Q: A phenylalanine on the target, a CRAL-TRIO domain-containing protein from a viral metagenome, sits ringed by side chains of a 64-residue minibinder.

The target is MNVLQFPPPHMLFHEPMEDREMIRTWGDYTSKHAGELDTCEIDAADVCSVEEFGRIFEIWVTSKSSKRIKLLMVWHAHFLSLACQQALRRWLETKSYRARVWFHAEYVNNIQPAIQSRCILRRLAPPAMTDDPITPICEGDTAEMISLWKRIVSQESYETLR

The binder starts as MKKYGIKMTKREILILMKAAKRLIRNTPGREDLQEEYDKVMMSNDLEKVKDFGIMVLLEFKSNQ

Co-folded model of the target and the binder:
Amino acid sequence: MNVLQFPPPHMLFHEPMEDREMIRTWGDYTSKHAGELDTCEIDAADVCSVEEFGRIFEIWVTSKSSKRIKLLMVWHAHFLSLACQQALRRWLETKSYRARVWFHAEYVNNIQPAIQSRCILRRLAPPAMTDDPITPICEGDTAEMISLWKRIVSQESYETLR
Amino acid sequence: MKKYGIKMTKREILILMKAAKRLIRNTPGREDLQEEYDKVMMSNDLEKVKDFGIMVLLEFKSNQ
């Protein structure tokens, strides 16, 4: 079974389809070790610039914790720019006894080899094809997806008429 | 590859690509789209990723 030991190493999880297995893995691990982990999460899809990433990361790096381990989760790390990854690489080279970073990315190749070499790589299995047959475009039916779909269809119709 | 004049945030691109991947995965015989997805994703060019995702969604709309 995919038992994750404590203390955590640096990790690169890659999941080619959805966030489902990473959400489960993160939730299970942080719940199991809640007394020993000080957790922080960054979603790379929400970070607009290298400067913003640098500020958030520096705050995390310098934060004080009474827990045994500070654990940073970087969601959707394939959205990290090369510059953000270079900053992380430099930090990873300095070694920290109590701070660890977990990355979740779509492909291992989205992340620099120098970062990969400092992580334990873990592939998360995609759901079986038969569990999700032909899925309508509106499955997952969130306001964001509906709004996005309407905008795409509207823009395509306008450009065709021009 | 066609370019679309639609601006999207990274969050919106993430949502778009999840939908596109699900459509490709659930359509037998479209390994060509999966190969193109891999190529586009590895380019680290979000504009190409966005345009690819839009193309996939529109292709499957026209088939409904």

How should I read what follows?

A: That residue is the target's Phe79. Every structure here, and every gain, loss or tie, is computed rather than measured. Swaps are always in the binder, and each mutant is compared with the working design, the best so far.

Q: What happens to binding with glutamate in place of Lys7, arginine in place of Glu12 and phenylalanine in place of Asn26?

A: Predicted binding decreases, and the mutant cannot be placed reliably. Loop residue Lys7 made a backbone hydrogen bond to target Arg151. In the first helix, Glu12 formed a salt bridge with that arginine, and Asn26 hydrogen-bonded to target Thr135. Arginine facing arginine could repel, but no swap is isolated.

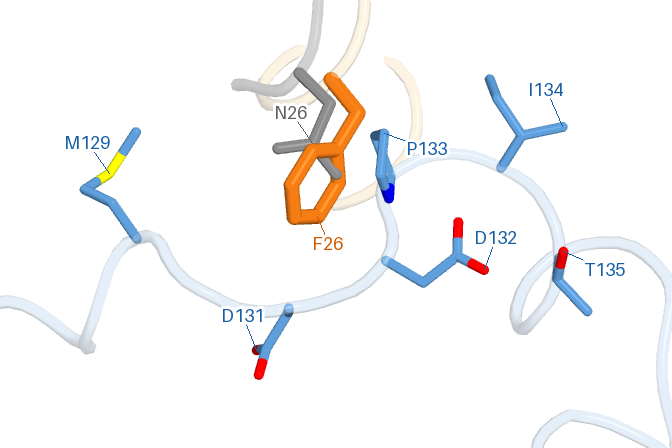
Phenylalanine in place of Asn26 near target Ile134 and Thr135, with the old side chain gray, the new orange and target residues blue. Dashes in these pictures mark polar contacts in a single prediction; a bond that most other predictions lack is treated as absent in the text.

Q: Which way does binding move with glutamine in place of Ile13 and leucine in place of Tyr37?

A: Downward, in the model. Ile13 rested against target Phe79, which glutamine only grazes. Tyr37, in the second helix, lay against target Glu106 and Tyr107 and hydrogen-bonded to the glutamate. Leucine has no hydroxyl and keeps no lasting contact. Either loss could matter.

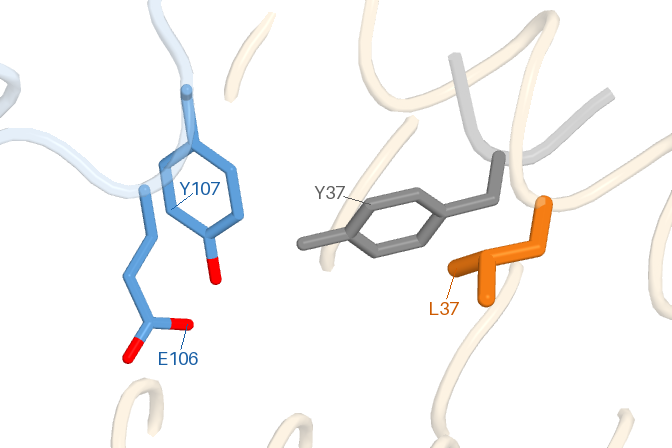
Leucine in place of Tyr37, with target Glu106 and Tyr107.

Q: How does glutamine in place of Ile6 rank?

A: About level in predicted binding, so the working design stays. This loop isoleucine packed against target Ile152 and Gln155. Glutamine makes only glancing contacts and binder Lys7 loses its hydrogen bond, though binder Ile15 gains target Leu148, perhaps compensating.

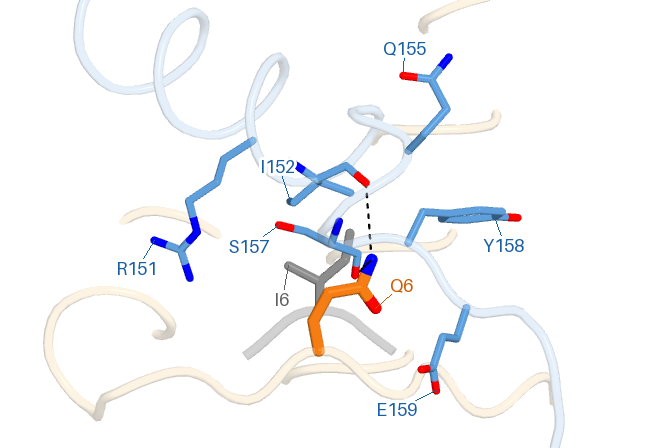
Glutamine in place of Ile6, near target Ile152 and Gln155.

Q: What about alanine in place of Leu14, isoleucine in place of Arg25 and glycine in place of Tyr37?

A: Binding likely goes far down, with no dependable bound structure. Leu14 covered target His76 and Phe79, Arg25 lay against target Met129, and Tyr37 held target Glu106. Alanine and glycine remove much contact surface, and glycine may also loosen the helix.

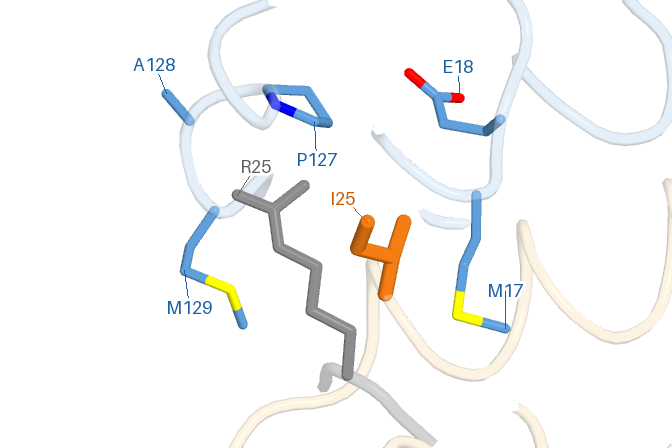
Isoleucine in place of Arg25, near target Glu18 and Met129.

Q: Does alanine in place of Leu14, alone, retain less affinity?

A: Yes, it is predicted to retain less, and its position on the target is uncertain. A methyl group probably cannot cover the rings of target His76 and Phe79 as leucine does.

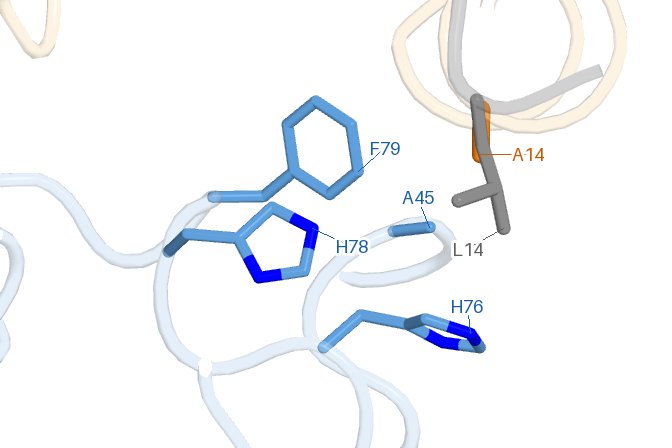
Alanine in place of Leu14, with target His76 and Phe79.

Q: What happens with asparagine in place of Ile15, glutamine in place of Lys18 and glutamine in place of Met42?

A: Computed affinity rises, and this becomes the working design. In the first helix, position 15 loosens against target Glu144 and Met145, and position 18 loses its salt bridge to target Asp19. In the second, Met42 only packed against target Asn109, whereas glutamine's amide hydrogen-bonds to it and the side chain meets target Tyr107. Binder Asn44 also gains a bond to Asn109's backbone. These gains may outweigh the losses, but the credit cannot be divided.

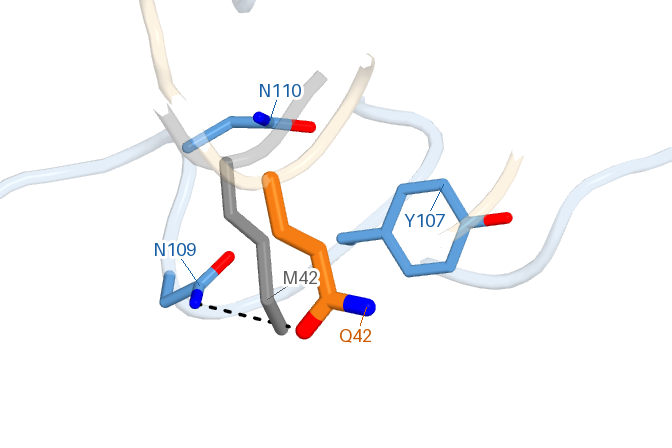
Glutamine in place of Met42, with target Tyr107 and Asn109.

Q: Suppose I introduce serine in place of Lys2, leucine in place of Met8 and glutamate in place of Gln42?

A: Predicted binding decreases sharply. In the opening loop, serine drops the salt bridge to target Glu156, and leucine keeps target Leu148 but loses Ile152. Glutamate lacks glutamine's hydrogen-bond donor, and the bonds from positions 42 and 44 to target Asn109 disappear.

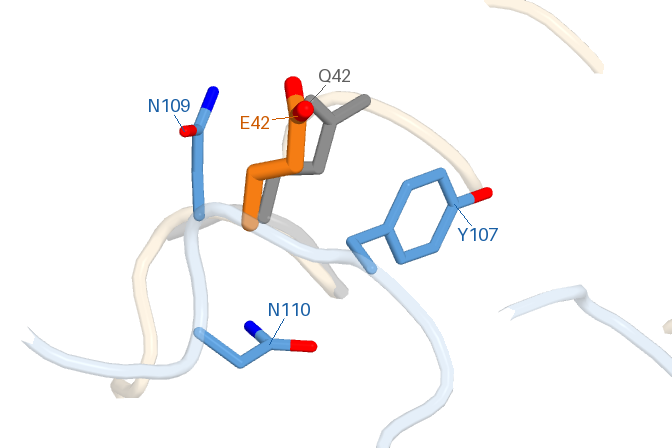
Glutamate in place of Gln42, near target Tyr107 and Asn109.

Q: Which direction with lysine in place of Asp38?

A: Upward, by prediction, and the working design takes it on. Aspartate hydrogen-bonded to target Tyr107; lysine only packs against it, while binder Tyr37 gains packing on target Glu106. A longer, positive side chain may suit this aromatic and acidic patch better.

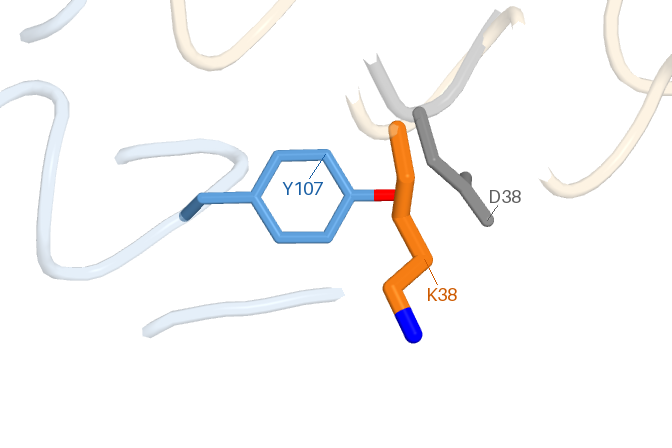
Lysine in place of Asp38, beside target Tyr107.

Q: Where would lysine in place of Glu12, leucine in place of Asn26 and phenylalanine in place of Met41 rank?

A: Far below the working design in predicted binding, without a trustworthy pose. Lysine reverses the charge facing target Arg151, and a rigid ring may not fit where flexible Met41 lay among target His78, Glu106 and Tyr107. Asn26 had only faint contacts to lose.

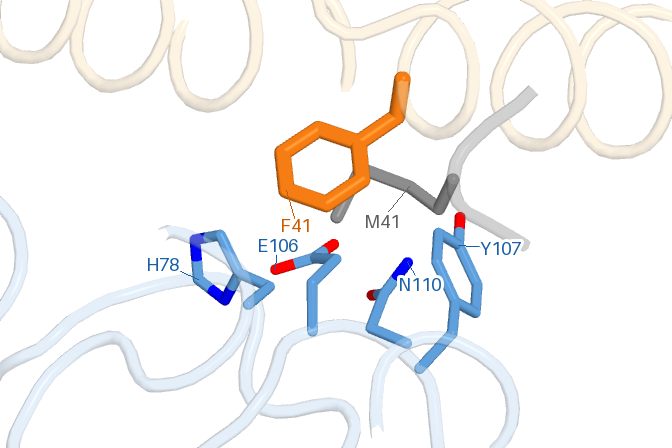
Phenylalanine in place of Met41, with target His78, Glu106 and Tyr107.

Q: And valine in place of Asn15, glutamine in place of Asn26 and glycine in place of Asn44?

A: Binding likely goes down. Valine adds target Glu144 to the Met145 contact, and glutamine settles against target Ile134. But glycine loses the hydrogen bonds from loop residue Asn44 to target Asn109 and Asn110, plausibly the greater cost.

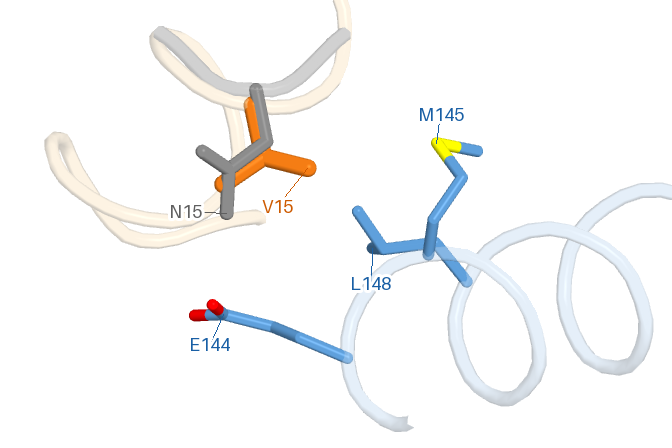
Valine in place of Asn15, with target Glu144 and Met145.

Q: Does methionine in place of Asn15, with leucine in place of Arg25, retain less affinity?

A: No, it is expected to hold far more, and both swaps enter the working design. Methionine spans target Glu144 and Met145, where asparagine met only the latter. Leucine gives up arginine's salt bridge to target Glu18 but extends its packing from Met129 to Pro127 and Ala128, a largely nonpolar stretch of target loop. Binder Arg22 also gains hydrogen bonds to the target backbone at Pro133, Thr135 and Pro136. The swaps may together seat that loop better.

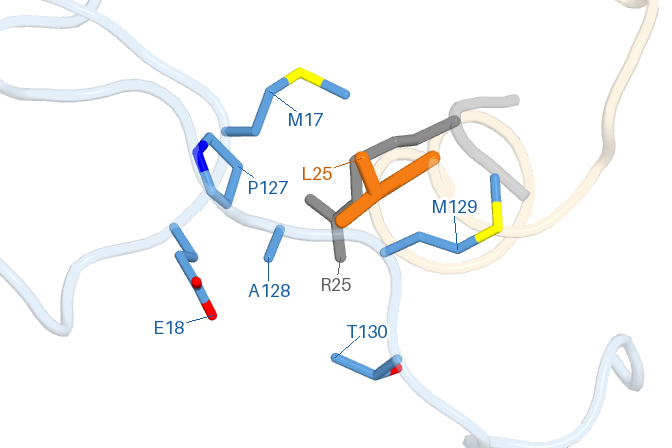
Leucine in place of Arg25, with target Pro127, Ala128 and Met129.

Q: What happens to affinity with serine in place of Ile6?

A: Modelled affinity falls steeply. Serine hydrogen-bonds to target Gln155 and Glu156 but leaves Ile152, and binder Met15 and Arg22 lose contacts farther away. Since glutamine was tolerated in the starting design, serine's shortness may matter more than its polarity.

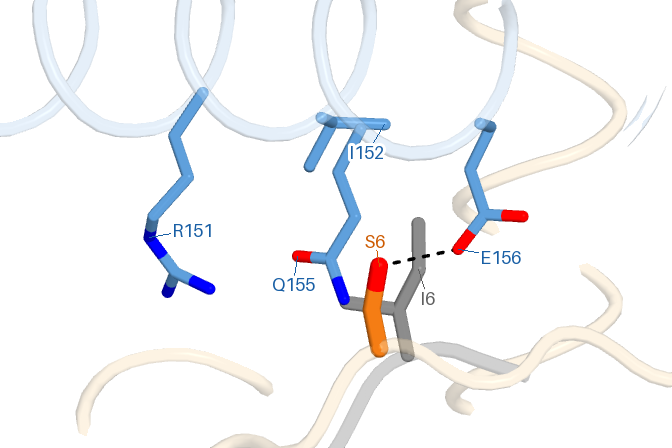
Serine in place of Ile6, near target Ile152, Gln155 and Glu156.

Q: Say I introduce isoleucine in place of Lys10 and histidine in place of Tyr37?

A: Predicted binding decreases greatly. Isoleucine still packs against target Ala45 and Phe79, but cannot make the first-helix lysine's hydrogen bonds to the target backbone at Val47 and Phe79. The shorter histidine bonds to target Tyr107 instead of Glu106 and loses Met17. Binder Arg22 also sheds backbone bonds.

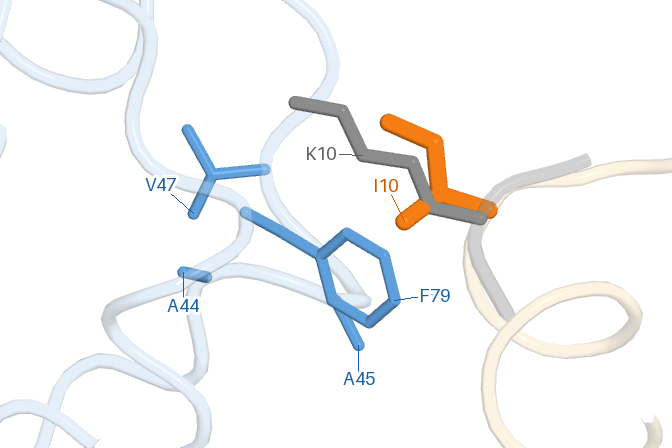
Isoleucine in place of Lys10, with target Ala45, Val47 and Phe79.

Q: Which way with aspartate in place of Lys38 and methionine in place of Gln42?

A: Far downward, in the prediction. Both restore starting residues. Aspartate regains its hydrogen bond to target Tyr107, and methionine packs on target Tyr107 and Asn109 as glutamine did. These local contacts do not explain the drop, though binder Met15 and Arg22 lose contacts elsewhere.

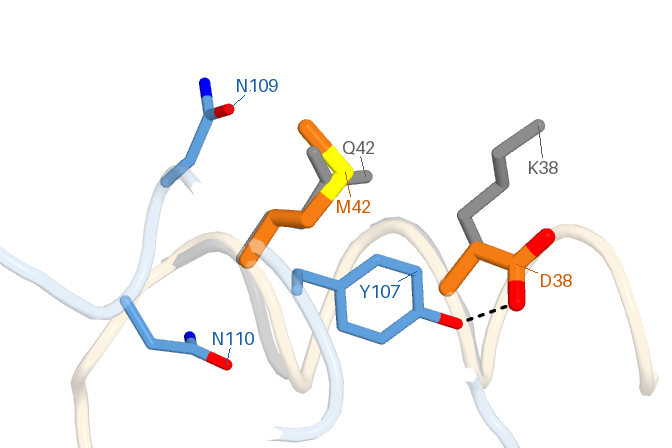
Methionine in place of Gln42 and aspartate in place of Lys38, near target Tyr107 and Asn109.

Q: How do isoleucine in place of Met15, arginine in place of Leu25 and aspartate in place of Lys38 rank together?

A: Far below the working design in computed binding. Isoleucine keeps methionine's partners, and aspartate again bonds to target Tyr107. Arginine turns from the target's Pro127 to Met129 stretch toward Met17 and Glu18, and binder Arg22 loses backbone bonds, suggesting a weaker hold on the loop.

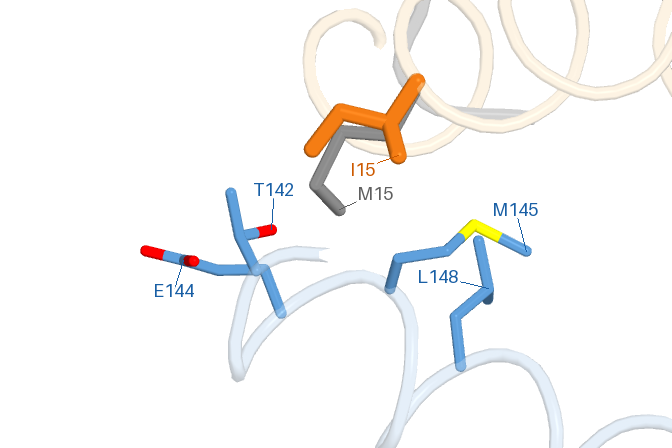
Isoleucine in place of Met15, with target Glu144 and Met145.

Q: What happens with phenylalanine in place of Lys61?

A: Binding likely goes far down. This third-helix lysine lay against target Trp149 and formed a salt bridge with Glu156. Phenylalanine keeps only the packing. Binder Lys2 picks up that glutamate, apparently without compensating, and binder Arg22 and Leu23 lose loop contacts.

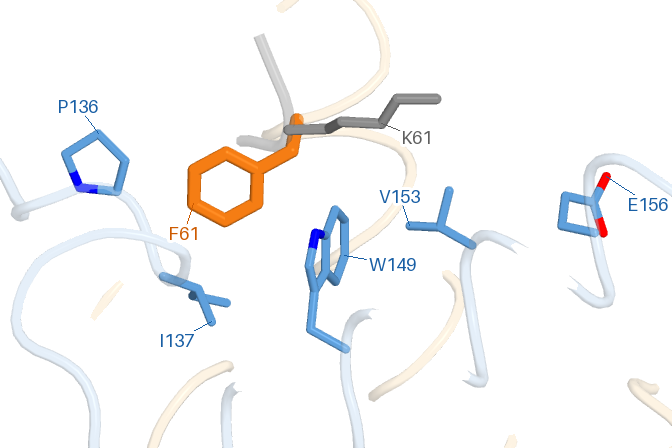
Phenylalanine in place of Lys61, with target Trp149 and Glu156.

Q: Is less affinity retained with isoleucine in place of Lys10, aspartate in place of Glu12 and tyrosine in place of Phe60?

A: Yes, far less, by prediction. Isoleucine again forfeits lysine's hydrogen bonds, while aspartate preserves the salt bridge to target Arg151. In the third helix, Phe60 packed on target Ile134 and Pro136; tyrosine merely brushes Ile137, perhaps because its hydroxyl suits that nonpolar surface poorly.

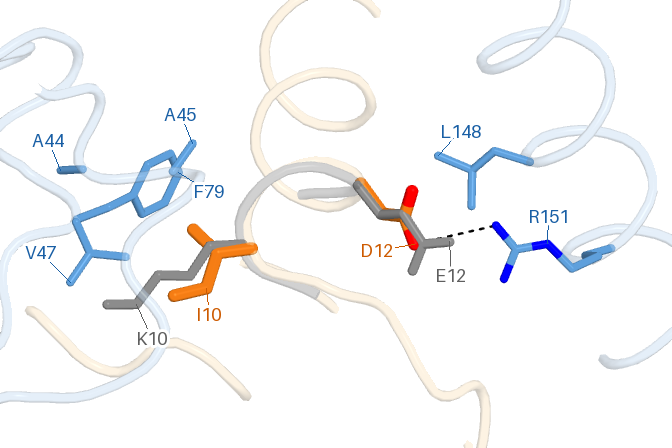
Isoleucine in place of Lys10 and aspartate in place of Glu12, with target Phe79 and Arg151.

Q: Which design comes out best?

A: The one carrying Met15, Gln18, Leu25, Lys38 and Gln42. It is predicted to bind far better than the start, with a confidently modelled interface.

Its sequence is MKKYGIKMTKREILMLMQAAKRLILNTPGREDLQEEYKKVMQSNDLEKVKDFGIMVLLEFKSNQ

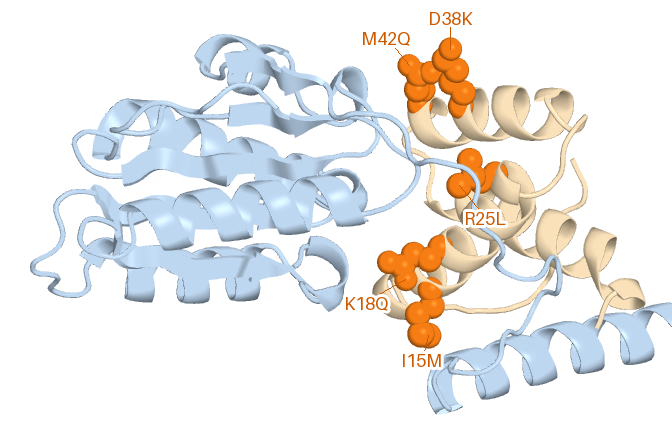
The final complex, with the target pale blue, the binder pale orange and side chains differing from the start as orange spheres.

Q: What does this target want from a binder?

A: On single-swap evidence, the predictions favor leucine over alanine at binder position 14, against target His76 and Phe79; lysine at 38, beside target Tyr107; lysine at 61, between target Trp149 and Glu156; and more than a serine at 6.

Combined swaps suggest, less firmly, nonpolar binder residues at 13, 15, 25 and 60, an acid at 12 facing target Arg151, and hydrogen bonding from binder Lys10, Tyr37 and Asn44, with glutamine at 42. Binder Arg22 is never swapped, but its hold on the target loop weakens in many poorer mutants.

The predictions argue against shrinking the packing side chains, placing positive charge at 12, or trading the lysines at 10 and 61 for purely nonpolar groups.